# Minibinder variants against an Ignavibacteria nucleotidyl transferase domain protein

Target sequence: MYSKENVETIIHSFLDAIRNEIHVDKVYLFGSYAKGTPSKYSDIDLAVVSRDFEGVRFFDRKRLIKYLVKVNTDIQLHPFKLEDFTTDDPFVEEIIRTGIRVN

Starting binder: MKYKAYVFTDNGDRSTLTPLKSKDEEELIKLLKELIKKYNKNYNPDFADEVAKELKEEIEKGIDVPVLFGGIDSDGDFHYLVAVPE

Predicted complex (target, then binder):
């Protein structure tokens, strides 16, 4: 289980690693770490919004897994194409409402 | 050279990285062929040899973290070999 300060360091290390490959438009921390209720086994749920994503999650995750494994394997990446990151999607609405904007 | 190996599984909603013991290049190739055999209904050893050659080429080119497709299971989950140099 990570402290708030450690989570912030992990997130920024990951964002630094990926910026050479994609333009990062928006980043939200959500889930248990954003709510302040993490357990020992909680993932760091990170929504990354990019104009450069294709909008198919397994492709967008696979593209970035090489950076994730070098930074921290507890990151659960949730990639979103910029056009798809709207409150019409209930999952996106929840992320925006309950999450913490990182950038 | 040794690698920390993972099997990366992706179901579209969430992903999992399953860590494995450190492996040299020959052990990585064997693992990759085993994954292809396990997850492909119509196993073709020529295809497995082609994917293994791709892994060798990525290592020779200096690709920092090789990521190779292993297959899709019966639930539709994608499985990849991920190799991180130690």
């Amino acid at each position: 289980m990570y402290s708030k300060e450690n989570v912030e360091t992990i997130i920024h290390s990951f964002l630094d690693a990926i910026r050479n490959e994609i333009h990062v438009d928006k980043v939200y921390l959500f889930g248990s770490y954003a709510k302040g209720t993490p357990s020992k086994y909680s993932d760091i749920d990170l929504a990354v919004v990019s104009r450069d994503f294709e909008g198919v999650r397994f492709f967008d995750r696979k593209r970035l897994i090489k950076y994730l494994v070098k930074v921290n394997t507890d990151i659960q990446l949730h990639p979103f194409k910029l056009e798809d990151f709207t409150t019409d999607d209930p999952f996106v609405e929840e992320i925006i409402r309950t999450g913490i904007r990182v950038n | 050279m040794k690698y920390k190996a993972y099997v990366f599984t992706d179901n579209g909603d969430r992903s999992t990285l399953t860590p494995l013991k450190s492996k040299d290049e020959e052990e990585l190739i064997k693992l990759l062929k085993e994954l292809i055999k396990k997850y492909n209904k119509n196993y073709n050893p020529d295809f497995a040899d082609e994917v293994a050659k791709e892994l060798k080429e990525e290592i020779e080119k200096g690709i920092d973290v090789p990521v190779l497709f292993g297959g899709i299971d019966s639930d539709g989950d994608f499985h990849y070999l991920v190799a991180v140099p130690e």

The target is a polymerase nucleotidyl transferase domain-containing protein from Ignavibacteria. Its site combined a helical stretch from Arg57 to Lys70, mixing basic and hydrophobic side chains, with nearby Asp43, Asp45, Thr73 and Gln76. The 86-residue binder met it with strands and loops.

All structures and binding effects described here were computed, not measured at the bench. Mutations were always in the binder, and each variant was built on and compared with the current lead.

## Charged contacts and the strand beside Gln76

Arg14Glu + Tyr80Glu gave a large predicted loss. Arg14 had formed salt bridges with the target's Asp43 and Asp45, and Tyr80 had rested against its Lys62. The variant could not be placed reliably on the target. Repulsion between Glu14 and the aspartates is plausible, but neither mutation was tested alone.

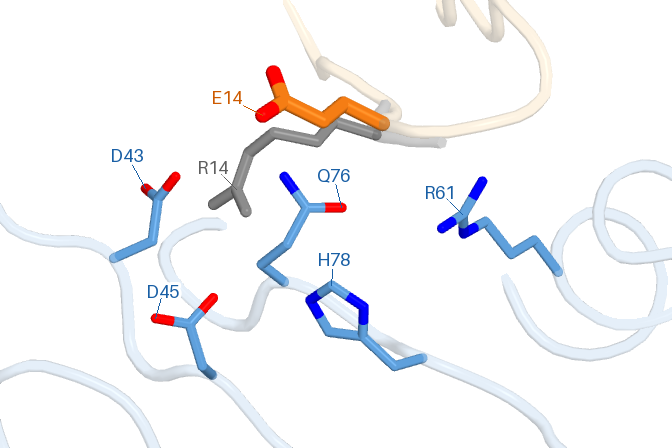
Arg14Glu near the target's Asp43, Asp45 and Gln76, with the old side chain gray, the new one orange and target residues blue. Throughout, dashed lines are the polar contacts of just the one model drawn; only those that persist from model to model count as bonds in the text.

Ser15Ala + Phe78His was predicted to bind more tightly and became the current lead. Ala15 gave up serine's side-chain hydrogen bond to the target's Gln76 but kept the backbone one. The binder's His78 lay against target Phe58, as phenylalanine had, and its Asp10 gained packing with target Arg61. The serine hydroxyl appeared dispensable, though the credit could not be divided.

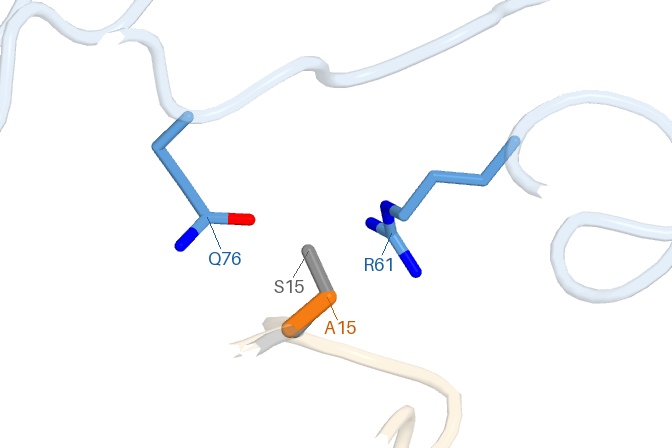
Ser15Ala beside the target's Arg61 and Gln76.

## The sheet against the target's helix

Tyr6Trp left predicted binding about the same and was not kept. The larger ring retained contact with the target's Thr73 and reached its Val69, while the binder's Val84 lost touch with Val69. One contact may simply have replaced another.

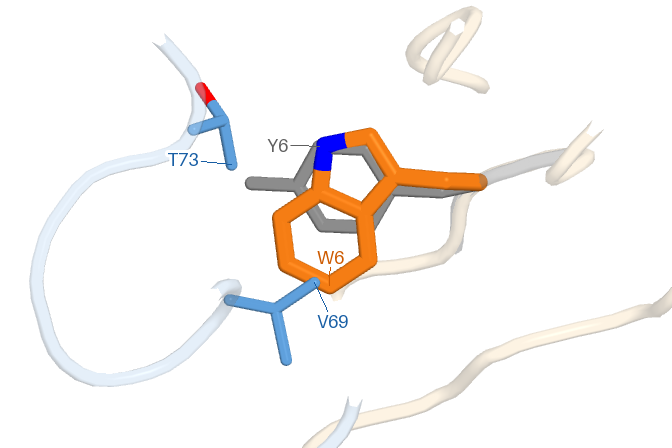
Tyr6Trp with the target's Val69 and Thr73.

Phe8Val + Ala15Pro brought a predicted loss. Phe8 had covered the target's Arg61 and Ile65, whereas the short valine made no lasting contact. Pro15 touched target Arg61 and Gln76 but, lacking an amide hydrogen, no longer made the backbone hydrogen bond to Gln76. Either change could have been costly.

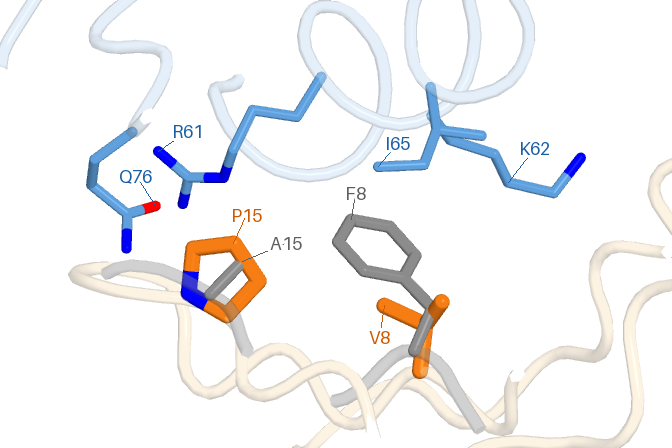
Ala15Pro and Phe8Val near the target's Arg61, Ile65 and Gln76.

Phe8Leu + Gly76Ala made little predicted difference, and the lead stood. Leu8 kept the target's Ile65 but not its Arg61, and binder residue 76 only grazed target Phe58 either way. This suggested that an aromatic ring at position 8 was not essential.

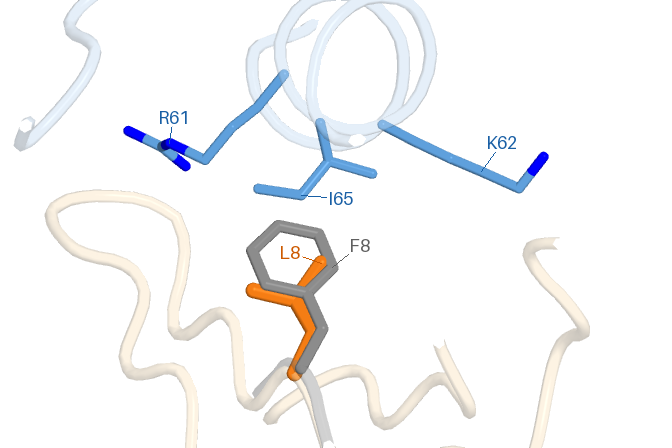
Phe8Leu beside the target's Arg61, Lys62 and Ile65.

His78Arg + Tyr80Arg was predicted to bind more weakly. Arg78 still lay against the target's Phe58, and residue 80 shifted from target Lys62 to Phe58 as well. Added positive charge probably suited this already basic helix poorly.

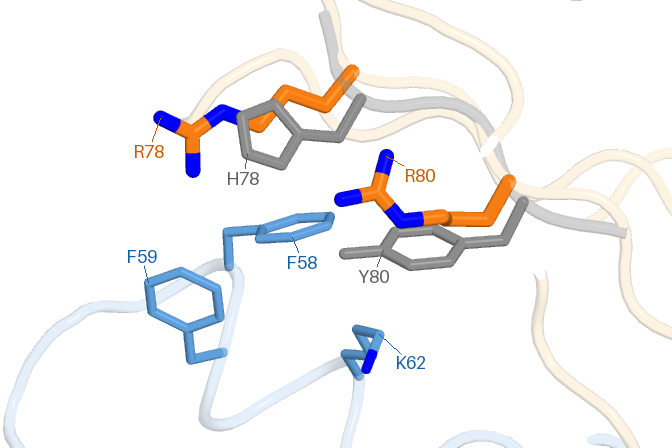
Tyr80Arg and His78Arg near the target's Phe58 and Lys62.

## Around Arg61

A predicted loss followed Asp10Glu + Val84Arg. Glu10 preserved the salt bridge to the target's Arg61, and Arg84 added a hydrogen bond to the backbone of its Val69 and packing with its Lys70. However, the binder's Phe8, Val67 and Val82 lost contact with target Arg61, Ile65 and Val69, respectively. The longer side chains may have disturbed the surrounding fit.

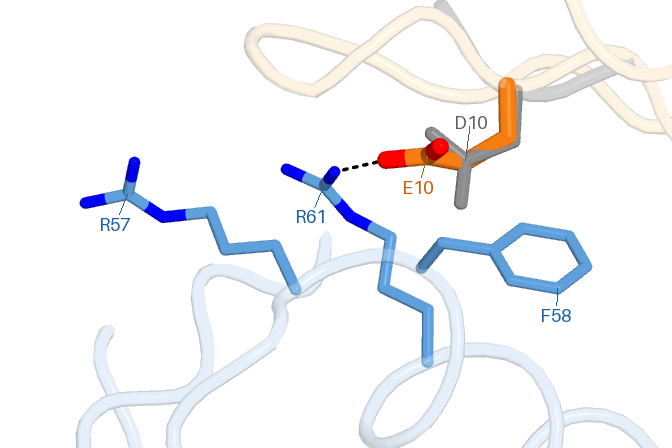
Asp10Glu with the target's Arg57, Phe58 and Arg61.

Phe8Arg alone produced a large predicted loss. The arginine still touched the target's Ile65, but put a positive charge close to its Arg61, where the phenyl ring had packed. Repulsion was the likely cause.

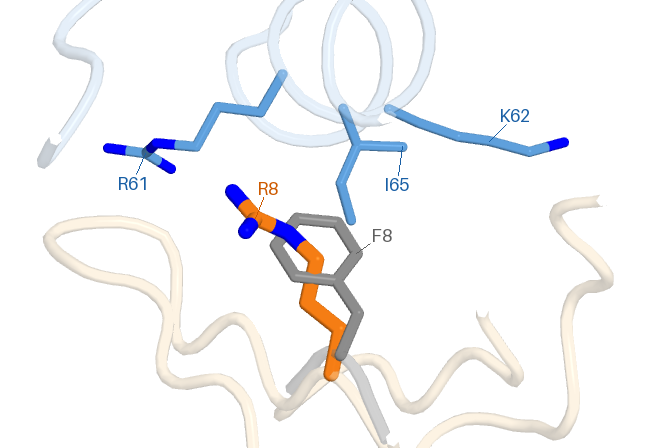
Phe8Arg beside the target's Arg61 and Ile65.

Ala15Val + His78Leu was predicted to bind much more weakly. Val15 kept the backbone hydrogen bond to the target's Gln76 and pressed against its Arg61, which lost packing with the binder's Phe8 and Asp10. Leu78 still met target Phe58. The branched valine may have crowded Arg61, although losing the ring at 78 could also have mattered.

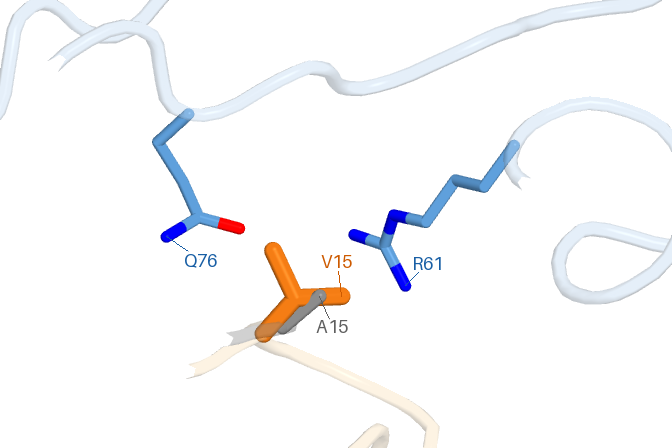
Ala15Val with the target's Arg61 and Gln76.

Asp10Gln + Asn11Trp caused a large predicted loss. Neutral Gln10 offered the target's Arg61 a hydrogen bond in place of the salt bridge. Asn11 had brushed target Phe58, but Trp11 found no stable partner, and the binder's His78 also lost Phe58. The missing charge was a plausible contributor.

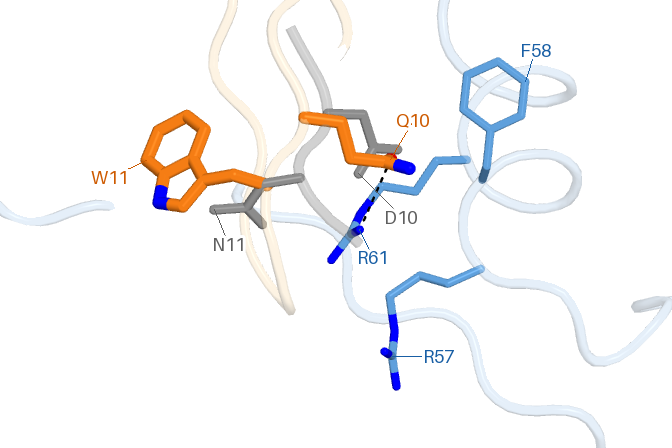
Asp10Gln and Asn11Trp near the target's Phe58 and Arg61.

With Phe8Met + Asp10Phe, the predicted loss was large. Met8 left the target's Arg61 and Ile65 for its Phe58, and Phe10 scarcely reached Arg61. The binder's Leu17 also lost target Val69 and Thr73. A new salt bridge from binder Asp13 to target Arg57 apparently could not compensate.

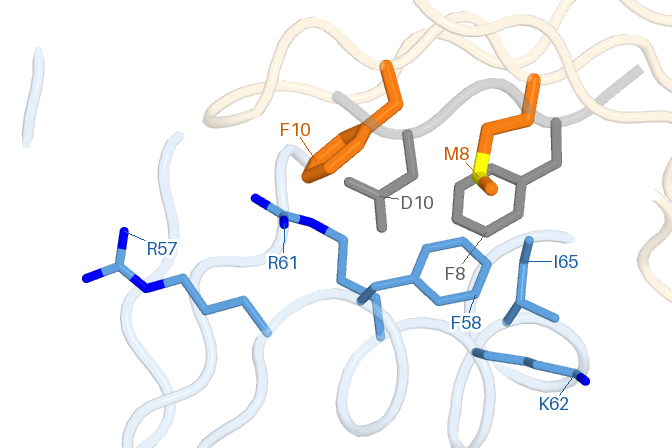
Asp10Phe and Phe8Met near the target's Phe58, Arg61 and Ile65.

## The Ile65–Thr73 patch and outlying positions

Leu17Trp yielded a predicted gain and was carried forward. Leucine had touched the target's Ile65, Val69 and Thr73, and the indole kept these while extending to Leu68. The binder's Tyr80 and Val82 also gained contact with Ile65, and its Tyr6 switched from Thr73 to Val69. Fuller coverage of this largely hydrophobic patch probably explained the gain.

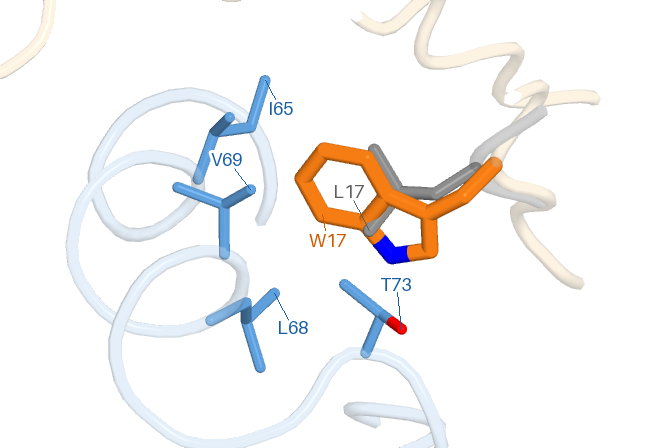
Leu17Trp against the target's Ile65, Leu68, Val69 and Thr73.

Tyr3Leu + Asn11Thr was predicted to bind more weakly. Binder residue 3 had no persistent target contact in either form, and residue 11 still only skimmed target Phe58. The binder's Gly12 regained a backbone hydrogen bond to target Arg61, so the contacts did not explain the loss.

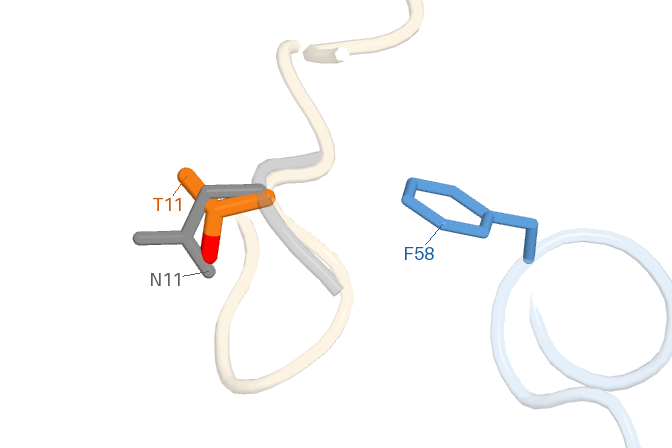
Asn11Thr near the target's Phe58.

Asn11Thr + Gly70Leu gave a predicted gain and became the current lead. Thr11 again skimmed target Phe58, binder residue 70 made no steady target contact before or after, and the Gly12 hydrogen bond returned. Since the previous variant shared both Thr11 and that bond, the difference pointed to positions 3 and 70, perhaps acting through the binder's own fold.

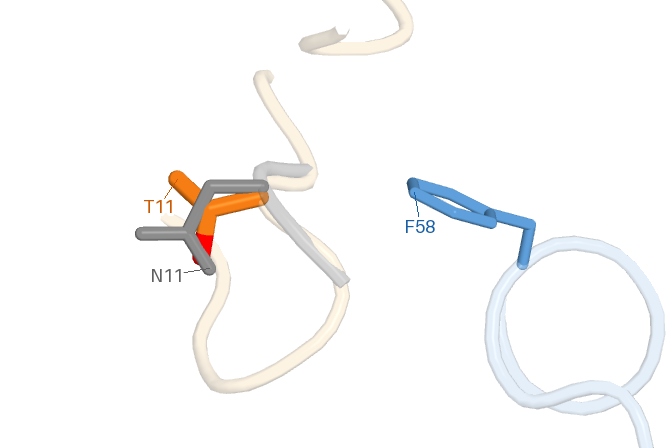
Asn11Thr beside the target's Phe58.

The reversion Trp17Leu resulted in a predicted loss, so tryptophan stayed. Leucine no longer reached the target's Leu68, the binder's Tyr80 lost target Ile65, and its Asp10 lost packing with target Arg61. This supported the value of the large ring in a second background.

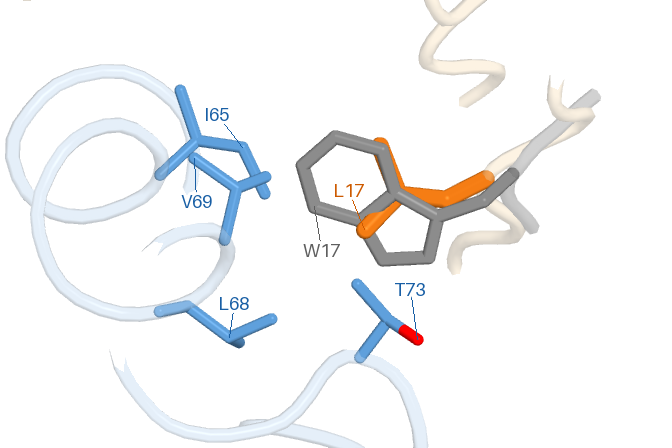
Trp17Leu with the target's Ile65, Leu68, Val69 and Thr73.

## Salt bridges at the rim

Asp64Asn had no clear effect on predicted binding and was not adopted. The salt bridge to the target's Lys70 dwindled to a glancing contact, suggesting that this loop charge contributed little.

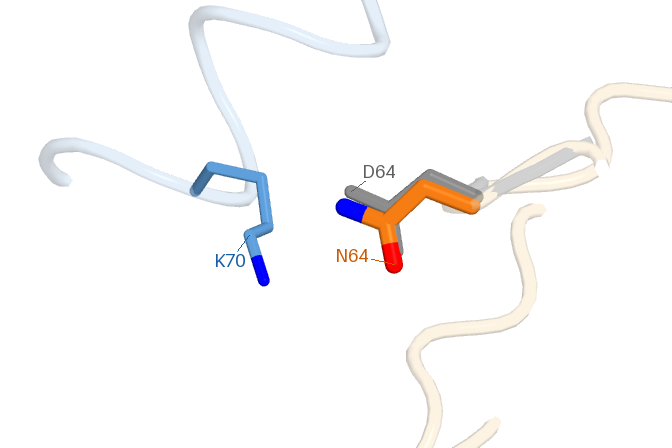
Asp64Asn near the target's Lys70.

Arg14Lys + Val84Ala was predicted to bind about as tightly as the lead, which remained in place. Lys14 lost the salt bridges to the target's Asp43 and Asp45 and only brushed its Arg61 and Gln76. Ala84 still touched target Val69, and the binder's Trp17 gained a hydrogen bond to the backbone of target Thr73. Those salt bridges seemed dispensable, at least in this combination.

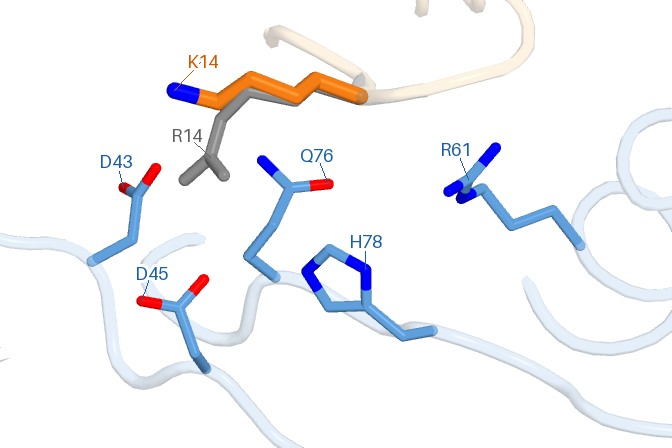
Arg14Lys near the target's Asp43, Asp45, Arg61 and Gln76.

## The resulting binder

The best design carried Asn11Thr + Ser15Ala + Leu17Trp + Gly70Leu + Phe78His. It had a confidently modelled interface and was predicted to bind much more tightly than the starting binder.

Final binder: MKYKAYVFTDTGDRATWTPLKSKDEEELIKLLKELIKKYNKNYNPDFADEVAKELKEEIEKGIDVPVLFLGIDSDGDHHYLVAVPE

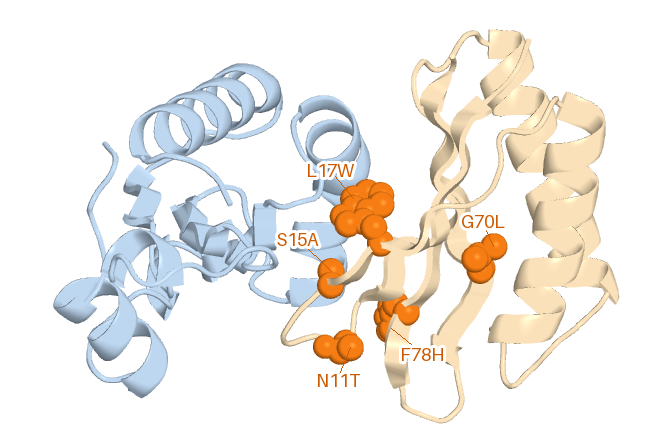
The final complex, with the target pale blue, the binder pale orange and side chains that differ from the start as orange spheres.

## What this target wants

The predictions favored broad hydrophobic coverage of the target's Ile65, Leu68 and Val69, best supplied by Trp17 with support from the binder's Tyr6, Tyr80 and Val82. Around target Arg61, they favored phenylalanine or leucine at binder position 8, aspartate at 10, and a small residue at 15 whose backbone could bond to target Gln76. The binder's His78 suited target Phe58, and its Thr11 and Leu70 were favored together for reasons the contacts left open.

The clearest thing to avoid was positive charge at binder position 8. Variants with arginine at 78 and 80 or at 84, a neutral residue at 10, proline or valine at 15, or glutamate at 14 and 80 also showed predicted losses, though always as paired mutations. The salt bridges from the binder's Arg14 and Asp64 appeared to matter less than the hydrophobic patch and the fit around target Arg61.